Side-chain swaps in a minibinder against an Acaryochloris DUF4327 protein

A tryptophan on one of the target's helices lay at the heart of the binding site, offering a broad ring for packing and a ring NH for hydrogen bonding. The target was a DUF4327 domain-containing protein from Acaryochloris, and the sequence used may represent a single domain of it.

Target sequence: MTPAVLHPMGKLQRQVQSLVNSQKLKPTDSLWKVGLLFPDKWSYLKDELIDFEFSMQDPIASFLEVETWEDE

Starting minibinder, 76 residues: SLAAFLGIDMSRVAKSPVYREEMLARITSYLLMVDELAKREKSKFLRRVYTSIIDAAIMLVTTINKSVAAYDAAHQ

The two are predicted to dock like this:
Amino acid sequence: MTPAVLHPMGKLQRQVQSLVNSQKLKPTDSLWKVGLLFPDKWSYLKDELIDFEFSMQDPIASFLEVETWEDE
Amino acid sequence: SLAAFLGIDMSRVAKSPVYREEMLARITSYLLMVDELAKREKSKFLRRVYTSIIDAAIMLVTTINKSVAAYDAAHQ
Repeated sequence: MTPAVLHPMGKLQRQVQSLVNSQKLKPTDSLWKVGLLFPDKWSYLKDELIDFEFSMQDPIASFLEVETWEDE
Repeated sequence: SLAAFLGIDMSRVAKSPVYREEMLARITSYLLMVDELAKREKSKFLRRVYTSIIDAAIMLVTTINKSVAAYDAAHQ
């Protein structure tokens, strides 16, 4: 019904992609580095990473390869 | 506590931007070291320990940021 509503992780994913594009993050960096850039969102990010079976040690590239976000 | 382990005076971190930036840099340096240890570690148990330390360190950064916001709201 409302196709413009974005998944919160999709919004974060776009922000991270922008940082990689501007070379402020490397695709090979560990996901926990995203937590340093958005520390107020770390508790949320950590929980979502676990729900989608990501580890905070996984590369950012793995996070960026997710094409669709489903309900957990 | 991780703050005590790293020698961080939490009462100063909200009041002094210079001290805060130095402590955030200290936390970041520690995180980079622990991340390298975790990546090279073969023991599942020790990897979980390193991962828990990384989590705690990022939560400490969050706590520092919240302390700054609370201090600024009360004094500025």

All structures and binding outcomes described here were computed, and none was measured in an experiment.

The starting binder met the target with its second and third helices. From helix 2, Leu31, Leu32 and Asp35 gathered around target Trp32. From helix 3, Ile54 and Ile58 lay against the same tryptophan, while Thr51 reached target Met56, Asp55 paired with target Lys46, Met59 touched target Trp42, and Thr62 met target Pro39. Each mutant was made from the best design up to that point, called the incumbent, and was compared with it.

The first mutant carried Thr51Gln in helix 3, where the threonine had rested against target Met56. The predicted effect on binding, judged against the starting design, was an improvement. Gln51 kept the methionine contact and added a hydrogen bond to target Gln57, and binder Lys39 also came to lie against Gln57. The longer side chain probably brought its amide within reach of a partner too distant for threonine. This mutant became the incumbent.

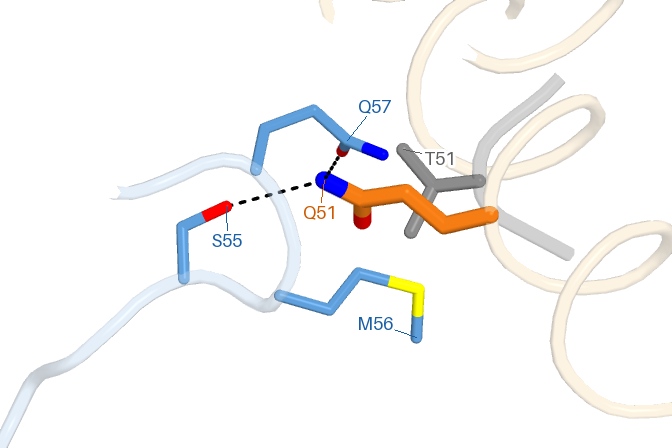
Thr51Gln is shown near target Ser55, Met56 and Gln57, with the old side chain in gray, the new one in orange and target residues in blue. Dashes in these pictures mark polar contacts in a single prediction; only those that persist from model to model count as bonds in the text.

The next mutant combined Ile54Trp and Ile58Gln in helix 3. Ile54 had touched target Trp32 and Met56, and Ile58 had sat among target Trp32, Gly35, Leu36 and Trp42. Together the swaps sharply lowered predicted affinity. The binder could no longer be placed on the target with confidence. A bulky ring may have crowded one position, or a polar amide may have suited the other's hydrophobic surroundings poorly, but the effects could not be separated.

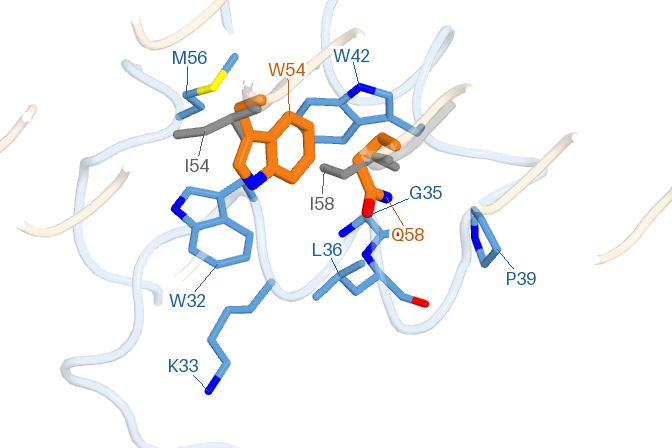
Ile54Trp and Ile58Gln are laid onto the earlier design's pose, near target Trp32, Leu36, Trp42 and Met56.

In helix 2, Leu31Tyr was paired with Ala38Val. The leucine had contacted target Trp32 and Leu36, and the alanine target Gln57. Once these swaps were introduced, the design became a far weaker binder in the prediction. No reliable bound arrangement emerged. Both swaps added bulk, so crowding at either position was a plausible cause.

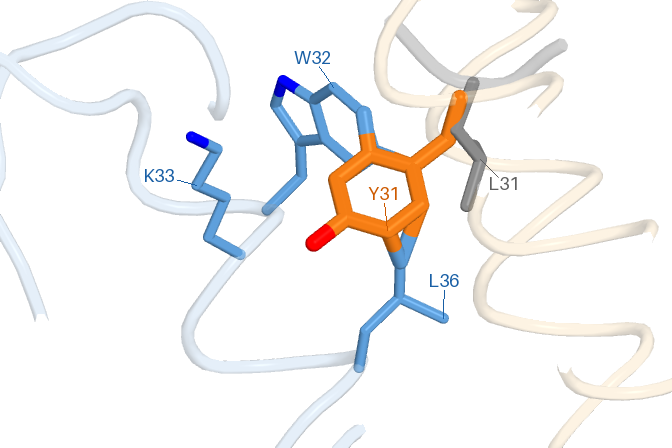
Leu31Tyr is shown beside target Trp32, Lys33 and Leu36.

Lys39Tyr replaced a helix 2 lysine that had hydrogen-bonded to target Ser30 and leaned on target Gln57. What the swap did was reduce predicted binding. The tyrosine lost the bond to Ser30 and only grazed Gln57. A rigid ring apparently could not follow the flexible lysine's path toward these loop residues.

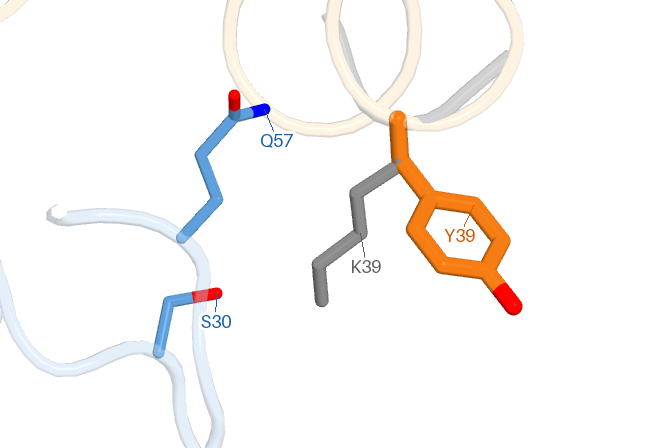
Lys39Tyr is shown with target Ser30 and Gln57.

Leu32Arg and Asp35Asn were then made together in helix 2. Both original residues had lain against target Trp32, and Asp35 had also hydrogen-bonded to target Ser30, Trp32 and Gln57. The computed effect, relative to the incumbent, was a large reduction in binding. There was no trustworthy complex to inspect. Arginine may have been repelled by nearby target Lys33, and asparagine, which exchanges an accepting oxygen for a donating NH2, may have upset the hydrogen bonds.

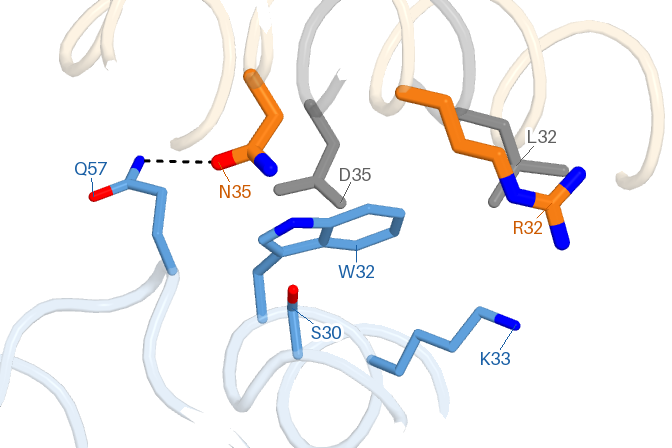
Leu32Arg and Asp35Asn appear with target Ser30, Trp32, Lys33 and Gln57.

Another mutant joined Gln51Leu to Ile54Met. Gln51 had touched target Met56 and hydrogen-bonded to target Gln57, while Ile54 had contacted target Trp32 and Met56. The pair lowered predicted affinity. Leu51 still touched both of its neighbours but could not form the hydrogen bond, and Met54 kept the isoleucine's partners. Elsewhere, binder Asp35 lost its bond to target Ser30 and gained a backbone hydrogen bond with Gln57, binder Lys39 slipped off Gln57, and binder Met59 met target Trp42. Losing the glutamine's amide was a reasonable explanation, although the methionine may have contributed.

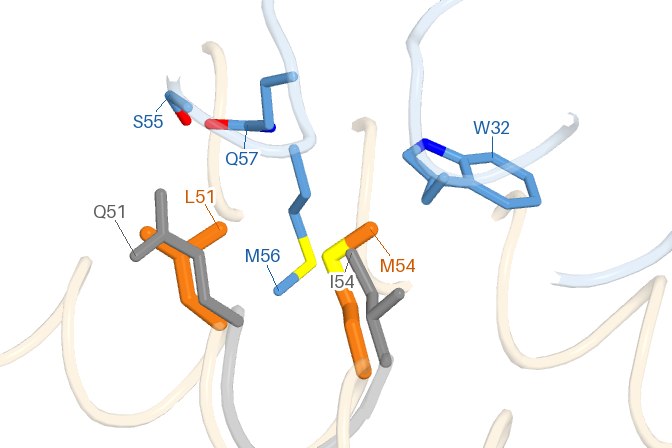
Gln51Leu and Ile54Met are drawn with target Trp32, Met56 and Gln57.

Leu32Asp changed a helix 2 leucine whose contact had been with target Trp32. With this swap in place, the design was predicted to be a far tighter binder. Asp32 gave up the ring contact and formed a salt bridge with target Lys33. A position that had looked hydrophobic was evidently better used to complement the charge next to the tryptophan. The mutant became the incumbent, now carrying Thr51Gln and Leu32Asp.

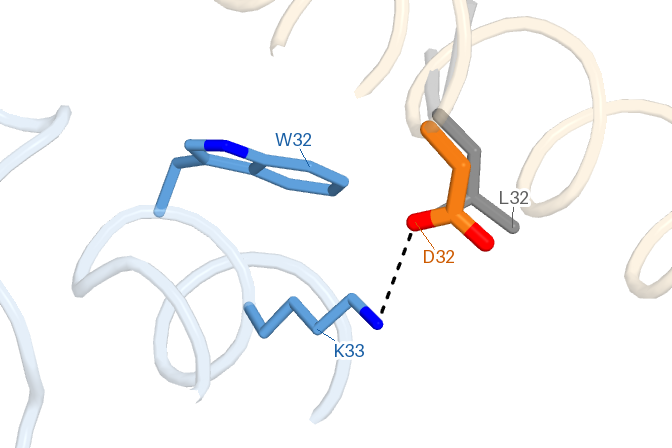
Leu32Asp is shown beside target Trp32 and Lys33.

Lys39Arg kept the positive charge of the lysine that bonded to target Ser30 and lay along target Gln57. The swap reduced modelled binding. Arginine retained the Ser30 bond and reached the backbone of Gln57 with another, but neither it nor binder Ala38 now packed against that glutamine. Binder Leu31 picked up a contact with target Leu36. The larger guanidinium group may have cost more in close fit than its new hydrogen bond returned.

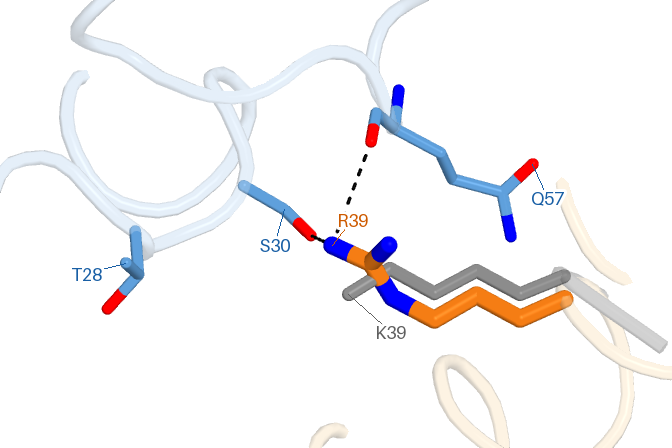
Lys39Arg appears with target Thr28, Ser30 and Gln57.

Ala38Leu and Asp55Lys came as a pair. Ala38 had touched target Gln57, whereas Asp55 had made a hydrogen bond to target Trp42 and a salt bridge with target Lys46. Their predicted effect, judged against the incumbent, was a severe loss of binding. The binder's placement became uncertain. The charge reversal presumably set lysine against lysine, and the leucine may have been too large for the alanine's space, so either swap could have been responsible.

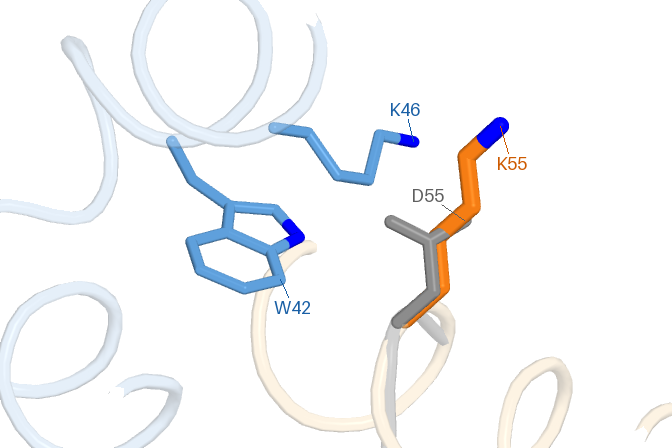
Asp55Lys is laid onto the earlier design's pose, beside target Trp42 and Lys46.

The following mutant carried Asp32Ser and Thr62Ile. Asp32 had paired with target Lys33, and Thr62, in helix 3, had hydrogen-bonded to the backbone of target Pro39. These swaps greatly lowered computed affinity. Ser32 merely brushed target Trp32, and Ile62 rested on Pro39 without a hydrogen bond. Binder Ala38 and Lys39 also parted from target Gln57, and binder Ile58 from target Gly35. The missing salt bridge was a likely contributor, though its share was not isolated.

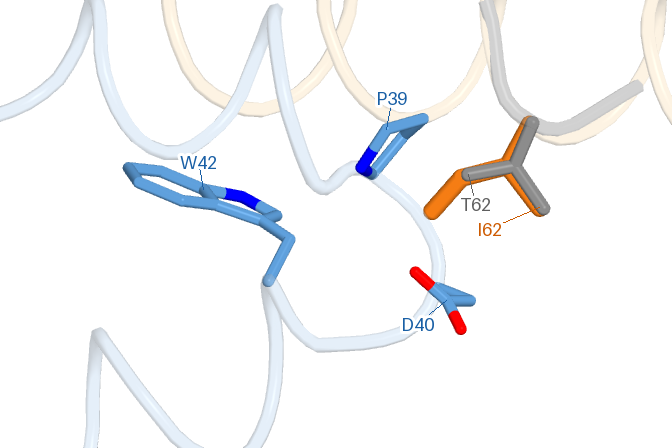
Thr62Ile is shown with target Pro39, Asp40 and Trp42.

Thr62Ile was also combined with Ile54Val, altering both the threonine bonded to target Pro39 and the isoleucine against target Trp32 and Met56. Once both were introduced, the design was expected to bind far more weakly. Val54 kept the same partners, and Ile62 again lay on Pro39 without the bond. The contacts did little to explain so large a loss. Valine may have filled its space less well, or isoleucine may have fitted awkwardly at position 62.

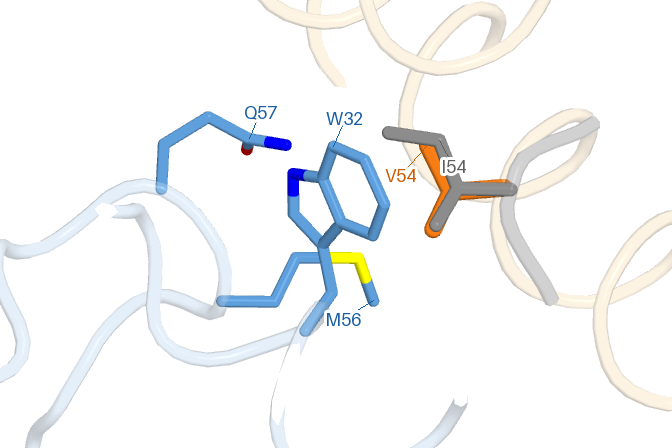
Ile54Val is drawn with target Trp32, Met56 and Gln57.

Lys39Tyr was next made in the incumbent containing Asp32, where the lysine still engaged target Ser30 and Gln57. What it did here was cut predicted binding steeply. The tyrosine again lost Ser30 and scarcely reached Gln57, and binder Ala38 lost its contact with Gln57 too. The same direction of change in two backgrounds suggested a local mismatch between the ring and the target's loops.

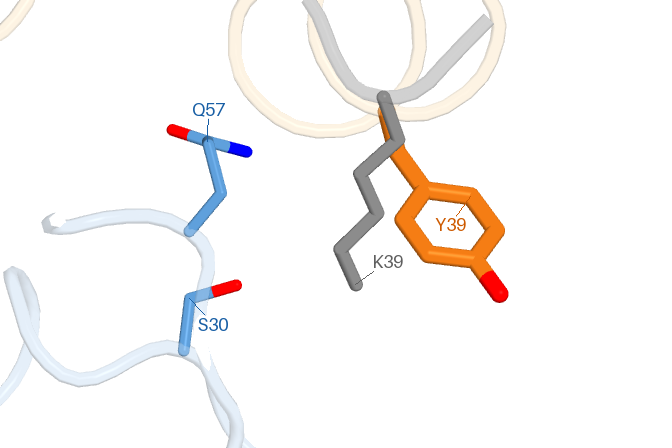
Lys39Tyr is shown near target Ser30 and Gln57.

Asp35Ala removed the carboxylate that had hydrogen-bonded to target Ser30, Trp32 and Gln57, from a residue that also lay against the tryptophan. The modelled effect on binding was a large reduction, and no dependable complex was obtained. As a single swap, this gave direct evidence of the importance of Asp35, which probably anchored the binder by linking the target's central tryptophan to the neighbouring loops.

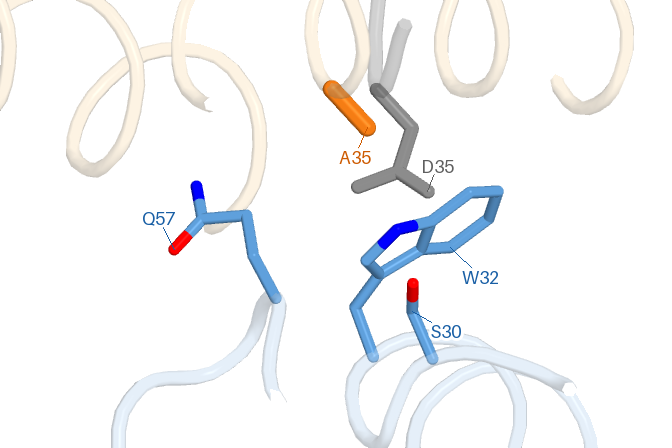
Asp35Ala appears with target Ser30, Trp32 and Gln57.

Ala38Ser added a hydroxyl to the small helix 2 residue that sat against target Gln57. The swap lowered predicted affinity by a wide margin. Ser38 formed a hydrogen bond to Gln57, but binder Lys39 no longer lay against that residue. The hydroxyl may have disturbed a close fit, and a polar group must shed water to enter an interface, so a new hydrogen bond need not bring a net gain.

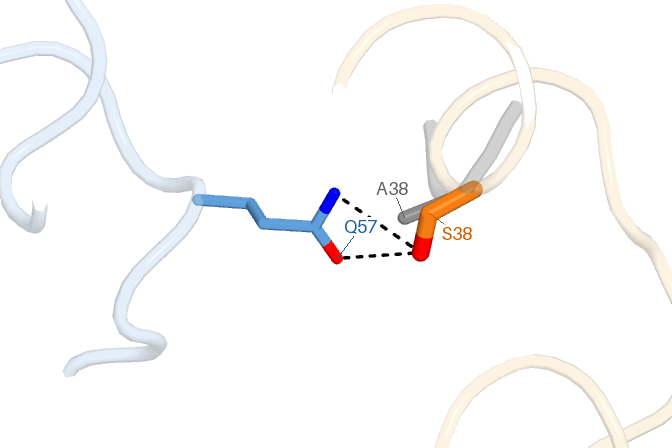
Ala38Ser is shown beside target Gln57.

Leu31Lys replaced a leucine that, in this incumbent, touched target Trp32. With lysine there, the design became a much weaker binder by prediction. Its position on the target could not be established. A likely difficulty was a long, positively charged side chain placed near hydrophobic target Trp32 and Leu36 and the like charge of target Lys33.

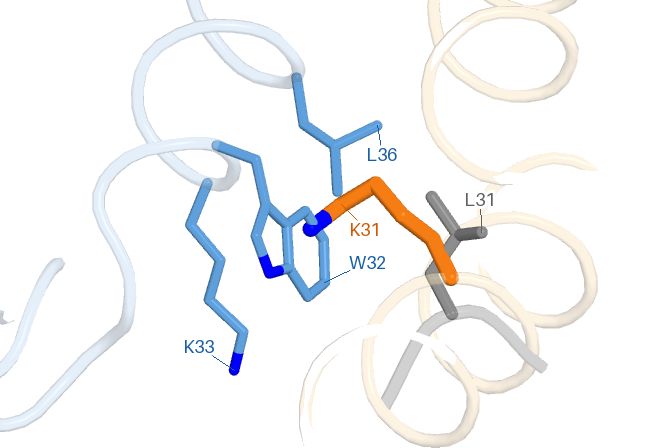
Leu31Lys is laid onto the earlier design's pose, near target Trp32, Lys33 and Leu36.

Gln51Tyr exchanged the glutamine that rested on target Met56 and bonded to target Gln57. The swap strongly reduced computed binding. Tyrosine touched both residues and still hydrogen-bonded to Gln57, and binder Asp35 gained a backbone bond with that glutamine. However, binder Ala38 left Gln57, binder Lys39 lost its bond to target Ser30, and binder Asp55 packed less closely with target Lys46. Accommodating the ring seemed to loosen other parts of the interface.

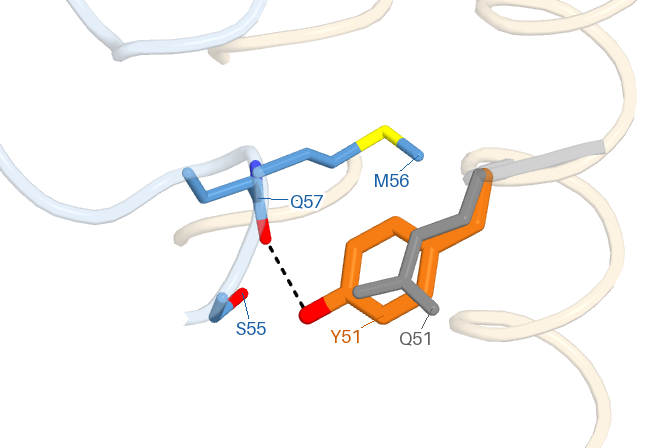
Gln51Tyr is drawn with target Ser55, Met56 and Gln57.

Asp32Phe put an aromatic ring in place of the aspartate paired with target Lys33. Judged against the incumbent, the predicted effect was a large drop in binding. Phe32 lay against target Trp32 and Lys33, but the salt bridge was gone, as was the packing of binder Ala38 and Lys39 with target Gln57 and of binder Ile58 with target Gly35. As with the original leucine, hydrophobic contact appeared to be a poor substitute for negative charge.

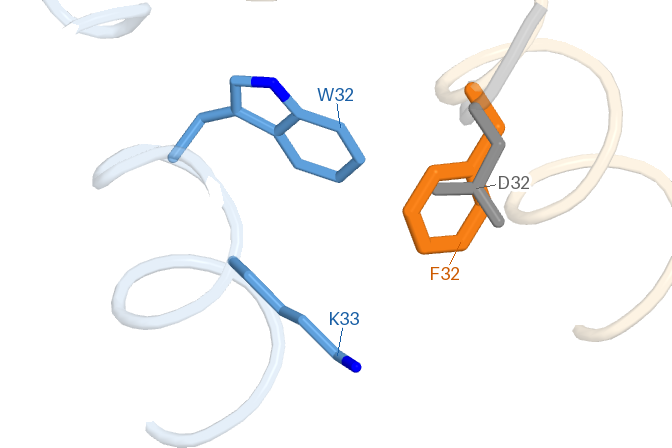
Asp32Phe appears beside target Trp32 and Lys33.

Thr62Leu removed the threonine that bonded to the backbone of target Pro39. It kept predicted affinity about the same, and the incumbent was retained. Leu62 settled against target Pro39 and Asp40, so broader packing may have compensated for the hydrogen bond. Loss of that bond alone was therefore unlikely to explain the two mutants containing Thr62Ile.

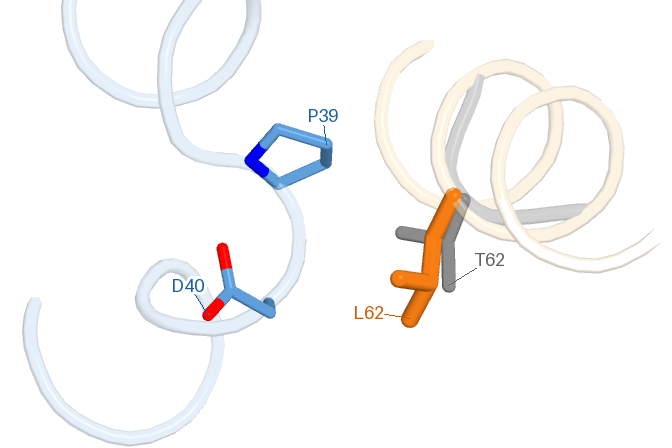
Thr62Leu is shown with target Pro39 and Asp40.

Leu31Gly was combined with Thr62Asn, changing the leucine against target Trp32 and the threonine bonded to target Pro39. Once these swaps were introduced, the design was predicted to be a tighter binder. Gly31 hardly touched Trp32, Asn62 lay against target Pro39 and Asp40, and binder Ile58 lost contact with target Leu36. Asparagine may have suited this partly polar patch, or removing the leucine may have let helix 2 settle, but the contacts gave no clear explanation and neither swap could be credited alone. Both were carried forward.

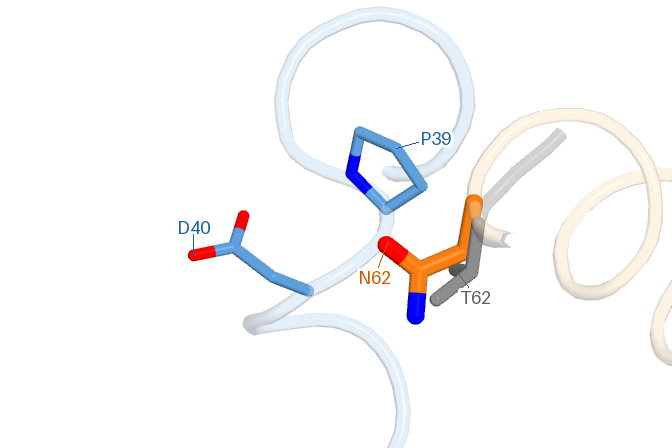
Thr62Asn is drawn beside target Pro39 and Asp40.

That mutant was the best design of the series. It carried Leu31Gly, Leu32Asp, Thr51Gln and Thr62Asn, and was predicted to bind far better than the starting design. Its interface was modelled with confidence and also included binder Thr28 against target Leu36 and binder Val61 against target Pro39.

Final sequence: SLAAFLGIDMSRVAKSPVYREEMLARITSYGDMVDELAKREKSKFLRRVYQSIIDAAIMLVNTINKSVAAYDAAHQ

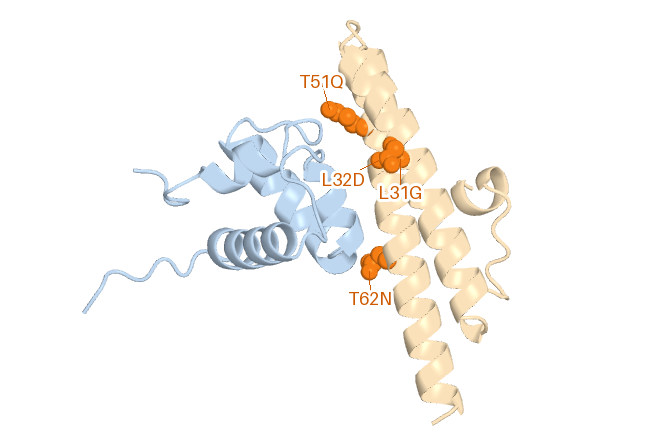
The whole final complex is shown with the target in pale blue, the binder in pale orange and the side chains that differ from the start as orange spheres.

Taken together, the predictions favored a binder that surrounded target Trp32 with well-matched polar groups and compact hydrophobic packing. On helix 2, this meant an aspartate at position 35 to bond with target Ser30, Trp32 and Gln57, and another at 32 to pair with target Lys33. The target's loops were best served by a small alanine at binder position 38, a flexible lysine at 39 and a glutamine at 51. On helix 3, the favored designs kept Ile54 and Ile58 against the tryptophan and Asp55 facing target Trp42 and Lys46, although these were changed only in double mutants. Binder position 62 accepted threonine or leucine, and asparagine there was favored in company with glycine at 31.

The predictions argued against lysine at binder position 31, against giving up the negative charge at 32 or 35, and against aromatic rings at 32, 39 or 51. Around target Gln57, they favored preserving the close fit of Ala38 and Lys39 over enlarging either side chain, even when the larger one offered a new hydrogen bond.